The starting design is an antibody Fv that sits across helices and an acidic loop of its target, a carrier domain-containing protein from the Rhizobium/Agrobacterium group (possibly just one domain of it). Every structure and verdict here comes from computation, not experiment.

Target sequence: MQSVNDRVIVVIGDTFGLASDDISLEDTADDIDGWDSLNHVTLMLRLSREFGIHIQPTETEGLANVGALVEFIQSKIA

Starting design, numbered sequentially along each chain: VH: QVQLVQSGAEVKKPGSSVKVSCKASGGSLNNLRTSWVRQAPGQGLEWMGGILLRFDKINYAQKFQGRVTITADESSAYMELSSLRSEDTAVYYCATSEFEIGGGASEYWGQGTLVTVSS VL: DIQMTQSPSTLSASVGDRVTITCRASQNIRKKLAWYQQKPGKAPNLLIYKASNLETGVPSRFSGSGSGTEFTLTISSLQPDDLATYYCQQESGLSTFGQGTKVEVK

Predicted starting complex, target first:
Amino acid sequence: MQSVNDRVIVVIGDTFGLASDDISLEDTADDIDGWDSLNHVTLMLRLSREFGIHIQPTETEGLANVGALVEFIQSKIA
Amino acid sequence: QVQLVQSGAEVKKPGSSVKVSCKASGGSLNNLRTSWVRQAPGQGLEWMGGILLRFDKINYAQKFQGRVTITADESSAYMELSSLRSEDTAVYYCATSEFEIGGGASEYWGQGTLVTVSS
Amino acid sequence: DIQMTQSPSTLSASVGDRVTITCRASQNIRKKLAWYQQKPGKAPNLLIYKASNLETGVPSRFSGSGSGTEFTLTISSLQPDDLATYYCQQESGLSTFGQGTKVEVK
């Protein structure tokens, strides 16, 4: 029912205490308070659980924004 | 550099619909957010909605929900406004922002399309 | 809906003056704010994005500051070419524009 976009946004919101409406695909890590390296690891663990995949945090540290993360996850579940 | 060229001016009767086109050259709309903004004579800018084509994400301003439809492909974006009234007389702009830069600020704007709604 | 309130609605200033335009958001929008210049009969031009980043090609006399709910556009030394209406736009949630500030050069 929910798109990959929507599911990723919910997990980000749950991790950083933001409502889904406050998160845009254009948002960078700098745009989201609390998205430091420790919480990046936490987010990747939560996304791995949500999608039933394995994400190493180093695979995603260079991604430009939330949208790039969505595409990364789409490529992993394909 | 993306350039946006819009369809020509239109005169419409109340109750009809208008579809304004926005053709991109020098780049693809796939990696852009395309927004539609209107400006009634002597008034300010009013955001109507936008599409982030790469992710099939479409948002509409609440005021226009149910009357506006935004679509796009890699080369063109479209905005259709239905049930026109005289208050819809305005210049309609398409505008794009680079998805990967972040934010929603619109760097490139079309020339505008005047839509006049009169009986 | 996030409401954006600009002040002043109109200002008149002399060449060389420092000009300040304020935009207030009805809720916290972090730094998701852009400033635009619109000259009569033309489409808007982007000046500032993410509250403080100067768009390429925009003169350095323009600057932006602020975060949260209060934002400022500053023109350090007003030029005749700056006759325009200025708009803020927020991109947190559904986008909205301020009502505009018309700048007149004496």

Heavy-chain L52, F55, K57 and F99 gather around target L25, with the phenylalanines also covering target G67. Heavy-chain R33 and R54 form salt bridges with target E26 and E71. Light-chain R30 and K32 pair with target D27, and light-chain K50 with target D31.

Problem: What happens with light-chain R to Y at position 30 and E to H at position 55?

Solution: The mutant underperforms the starting design in silico. R30, in CDR-L1, pairs with target D27 and hydrogen-bonds to the backbone of target D22 and D31, while E55 has no steady contact. Losing the arginine's charge is a plausible cause, but the mutant cannot be placed reliably, and neither replacement is tested alone.

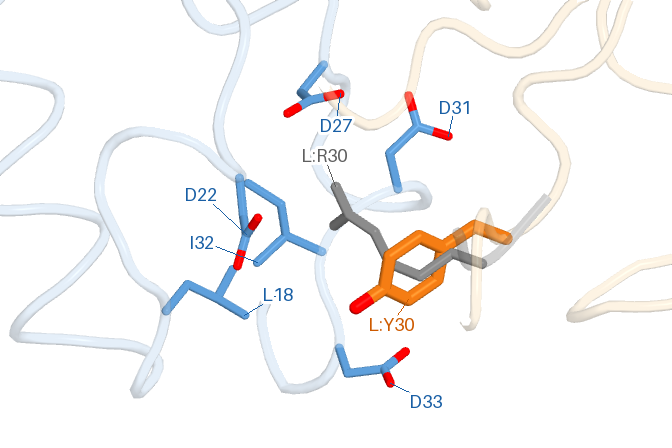
Light-chain R to Y at position 30 near target D22, D27 and D31, with the old side chain gray, the new one orange and target residues blue. Here and below, any dashes link polar atoms that lie close in one sampled model; the discussion ignores those that don't recur across predictions.

Problem: How does heavy-chain L to Y at position 32 fare?

Solution: It comes out ahead in the prediction and becomes the best design so far. Neither residue at this CDR-H1 position touches the target steadily, so contacts do not explain the gain.

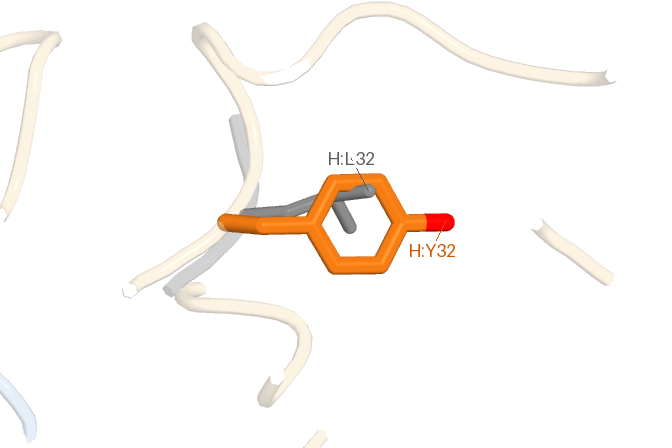
Heavy-chain L to Y at position 32, with no target residue close enough to draw.

Problem: What about heavy-chain G to L at position 104?

Solution: The prediction is about level with the best design so far, so glycine stays. In CDR-H3, glycine only grazes target E26, whereas leucine rests against target S24 and E26. The added contact brings no clear benefit here.

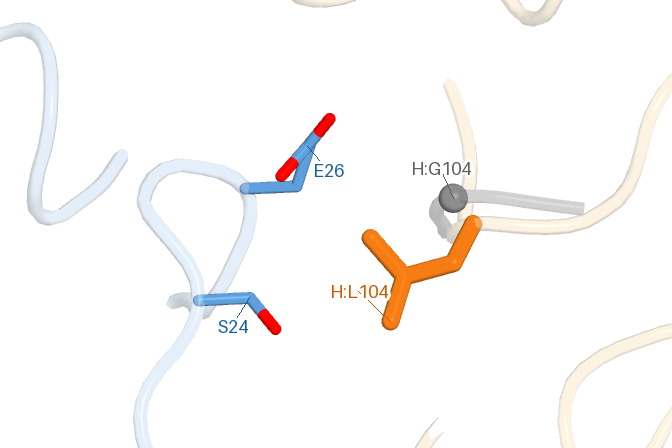
Heavy-chain G to L at position 104 beside target S24 and E26.

Problem: What follows from light-chain S to G at position 92 and G to N at position 93?

Solution: This mutant is far more likely to bind, by the model, and both CDR-L3 replacements are kept. Position 92 gives up a hydrogen bond to target D22 and merely brushes target S24. Position 93, which only skimmed target D21, now lies against target S24 and hydrogen-bonds to it and to the backbone of target I23. Asparagine's amide seems well suited to this polar loop, though glycine's flexibility may also contribute.

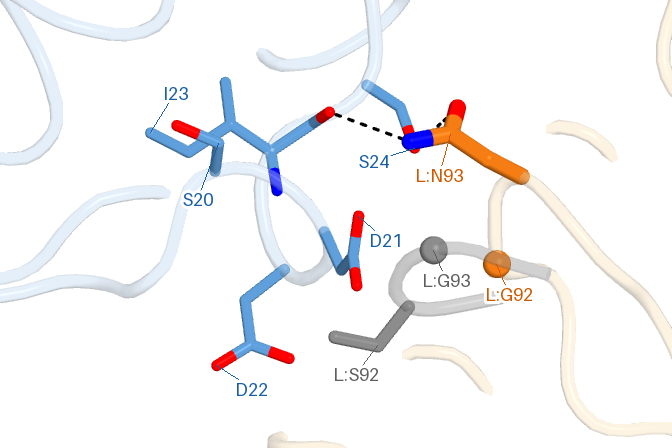
Light-chain S to G at position 92 and G to N at position 93 along target S20 to S24.

Problem: How does light-chain N to V at position 93 compare?

Solution: It falls behind the best design so far in the prediction. Valine still leans on target S24, but its nonpolar side chain cannot hydrogen-bond, and the bonds to target I23 and S24 disappear. This suggests that asparagine offers more than bulk.

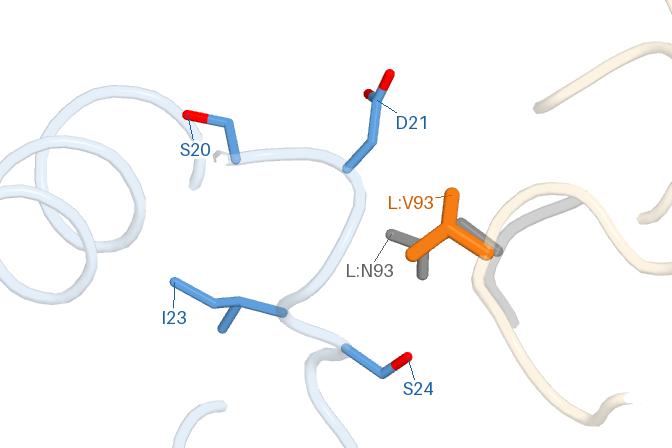
Light-chain N to V at position 93 near target I23 and S24.

Problem: What does light-chain R to M at position 30 do?

Solution: The mutant underperforms by a wide margin in silico. Methionine is long but uncharged, and only skims target D22, D31 and D33. Arginine's backbone bonds and its salt bridge to target D27 vanish, as does the bond from light-chain K32 to target S24. This acidic patch appears to need a positive hydrogen-bond donor.

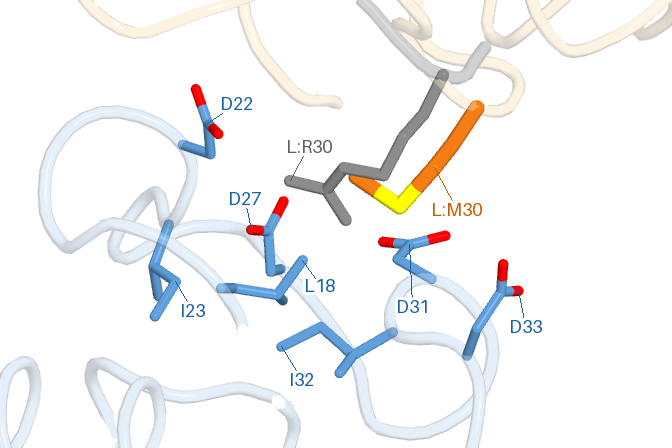
Light-chain R to M at position 30 among target D22, D27, D31 and D33.

Problem: What about heavy-chain G to L at position 102 with light-chain E to H at position 55?

Solution: The pair is less likely to bind, by the model, than the best design so far. Glycine's faint touch on target E26 is gone, and neither new residue makes a steady contact. CDR-H3 may need glycine's flexibility here, but the contacts do not show which replacement is responsible.

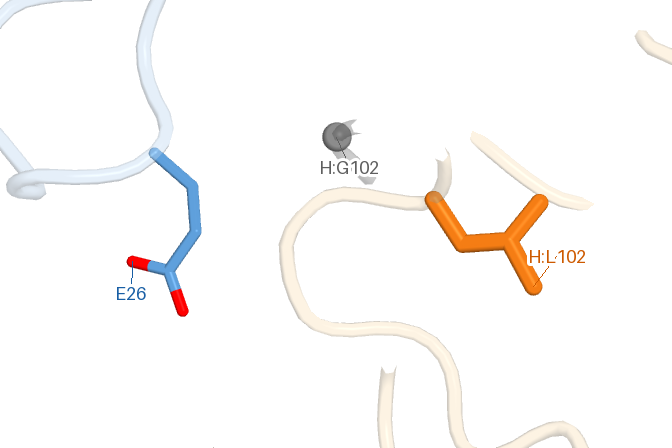
Heavy-chain G to L at position 102 near target E26.

Problem: What comes of heavy-chain F to L at position 99 and light-chain K to N at position 32?

Solution: The mutant comes out far behind in the prediction. F99 spans target L25, E26, N65 and G67 and makes a backbone hydrogen bond with N65, but the smaller leucine keeps only E26. Asparagine bonds to target D22 while losing lysine's links to target S24 and D27. The pose shifts: heavy-chain K57 and light-chain R30 gain packing, but heavy-chain F55 leaves target V70 and light-chain N93 loses its bond to target S24. Either the lost ring or the lost charge could matter.

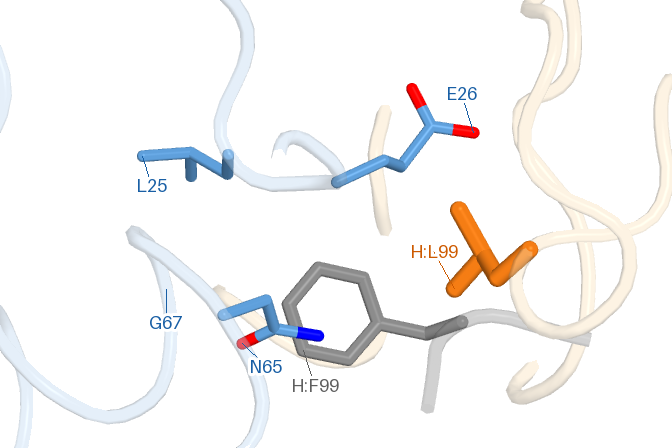
Heavy-chain F to L at position 99 beside target L25, E26, N65 and G67.

Problem: How does light-chain N to Y at position 93 fare?

Solution: By the model, it is much less likely to bind. Tyrosine lies against target D21 and gives up asparagine's contacts with target I23 and S24. Together with the valine result, this suggests a site that needs a side chain both compact and polar.

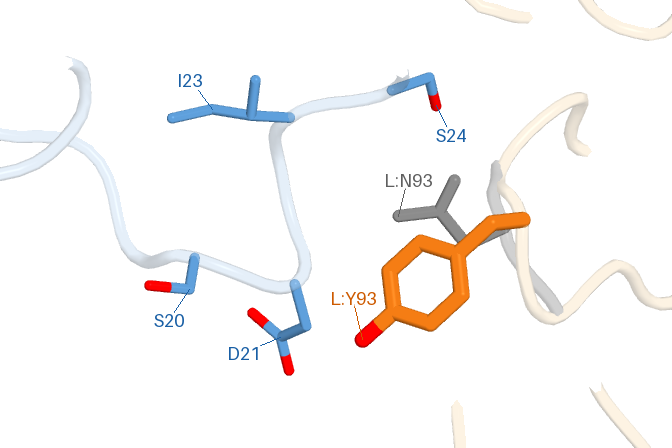
Light-chain N to Y at position 93 near target D21, I23 and S24.

Problem: What happens with heavy-chain R to Y at position 54 and F to I at position 99?

Solution: This mutant trails the best design so far by a large margin in silico. It removes the charge that pairs with target E71 and the ring that covers target L25 and G67. No dependable pose emerges, so the new contacts are unknown and the blame cannot be divided.

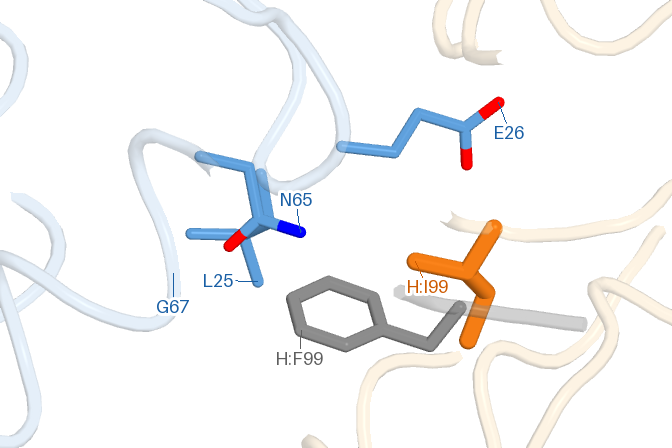
Heavy-chain F to I at position 99 with target L25, E26, N65 and G67.

Problem: What about heavy-chain L to A at position 52 and F to Y at position 55?

Solution: The prediction puts this CDR-H2 mutant far behind. Alanine scarcely reaches target L25, which leucine sat against. Tyrosine keeps most of phenylalanine's contacts and adds a bond to the backbone of target G67, but loses target V70. Heavy-chain F99 also loses its packing against target L25, N65 and G67, so the pair probably loosens the whole hydrophobic cluster.

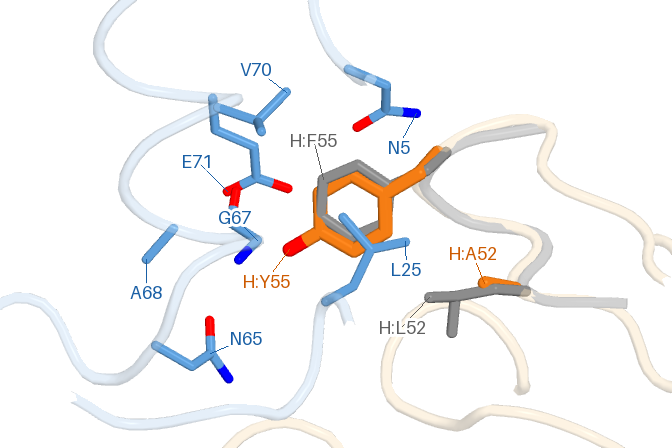
Heavy-chain L to A at position 52 and F to Y at position 55 around target L25, G67, V70 and E71.

Problem: What follows from heavy-chain R to V at position 54 and F to I at position 55?

Solution: The mutant badly underperforms in silico. Valine cannot form arginine's salt bridge with target E71, and isoleucine lacks the flat ring that covers target L25, G67, V70 and E71. Either loss may matter, but the pose is too uncertain to say more.

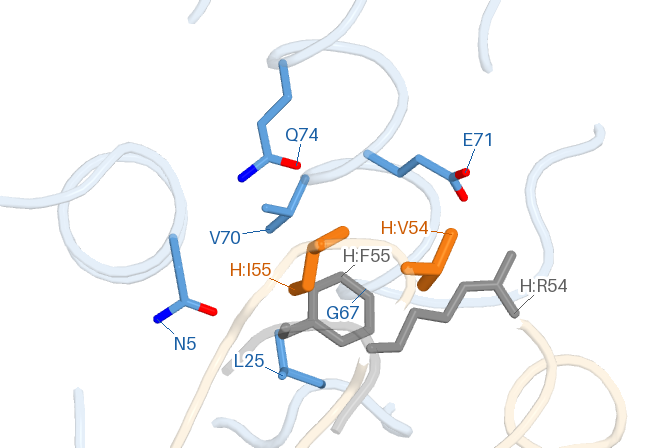
Heavy-chain R to V at position 54 and F to I at position 55 near target L25, V70 and E71.

Problem: How does heavy-chain G to L at position 104 fare with light-chain G92 and N93 now present?

Solution: This time it outperforms the best design so far in silico and is kept. Glycine has no steady contact, while leucine again rests on target S24 and E26. Light-chain N93 also holds target S24, so the altered CDR-L3 may make this packing more useful, though leucine's own contacts do not explain the difference.

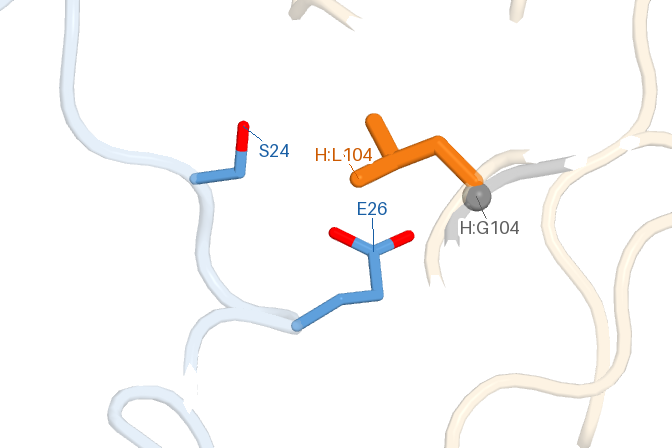
Heavy-chain G to L at position 104 beside target S24 and E26.

Problem: What comes of heavy-chain E to D at position 98 and light-chain E to L at position 91?

Solution: The mutant is more likely to bind, by the model, and both replacements carry forward. Neither position contacts the target steadily before or after, and light-chain K32 even loses a bond to the backbone of target D22. Contacts do not account for the gain, though shedding a negative charge may help against an acidic target.

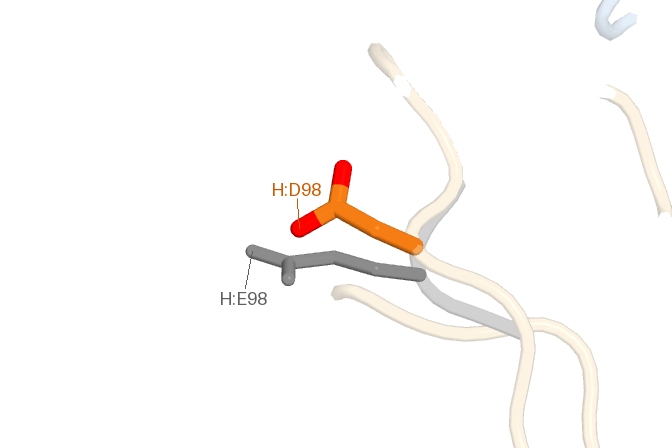
Heavy-chain E to D at position 98, with no target residue near enough to draw.

Problem: What happens with heavy-chain E to D at position 100 and L to P at position 104?

Solution: It comes out behind the best design so far in the prediction. E100 lies against target A64, whereas the shorter aspartate only grazes target N65. Proline keeps leucine's contact with target E26. Light-chain K32 regains its bond to target D22, but heavy-chain K57 loses a salt bridge to target D6. Shorter reach or a stiffer loop could be responsible.

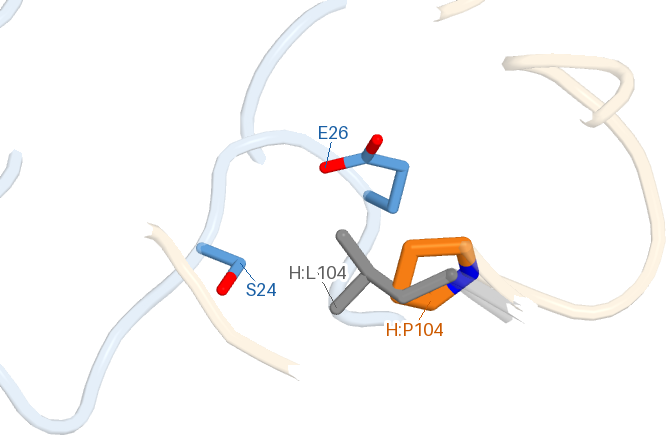
Heavy-chain L to P at position 104 near target S24 and E26.

The overall best carries heavy-chain Y32, D98 and L104 and light-chain L91, G92 and N93. It comes out far ahead of the starting design in the prediction, with a confidently modelled interface.

Final design: VH: QVQLVQSGAEVKKPGSSVKVSCKASGGSLNNYRTSWVRQAPGQGLEWMGGILLRFDKINYAQKFQGRVTITADESSAYMELSSLRSEDTAVYYCATSDFEIGGLASEYWGQGTLVTVSS VL: DIQMTQSPSTLSASVGDRVTITCRASQNIRKKLAWYQQKPGKAPNLLIYKASNLETGVPSRFSGSGSGTEFTLTISSLQPDDLATYYCQQLGNLSTFGQGTKVEVK

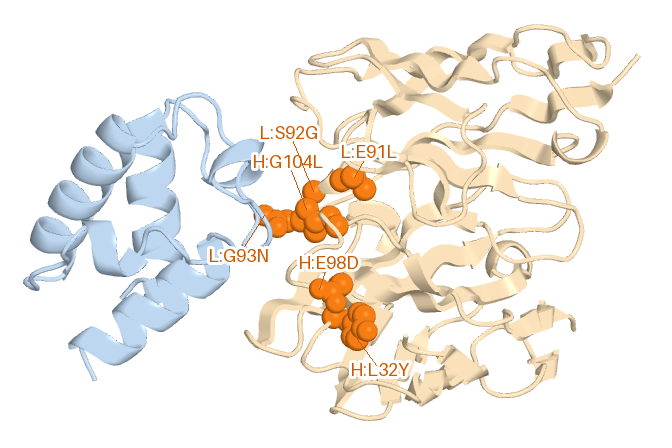
The whole final complex, with the target pale blue, the binder pale orange and side chains that differ from the start as orange spheres.

For this target, the predictions favor a hydrophobic cluster flanked by positive charges. Heavy-chain L52, F55 and F99 cover target L25, with the rings extending over G67 and V70. Light-chain R30, K32 and K50 meet target D27 and D31, while heavy-chain R33, R54 and K57 meet target E26, E71 and D6. A compact amide at light-chain 93 suits target I23 and S24, and with the altered CDR-L3 in place, leucine at heavy-chain 104 adds useful packing on target E26.

The clearest things to avoid are losing arginine at light-chain 30 and putting a nonpolar or bulky residue at light-chain 93. The predictions also discourage shrinking the hydrophobic cluster or removing the charge at heavy-chain 54 or light-chain 32, although that evidence comes only from paired replacements.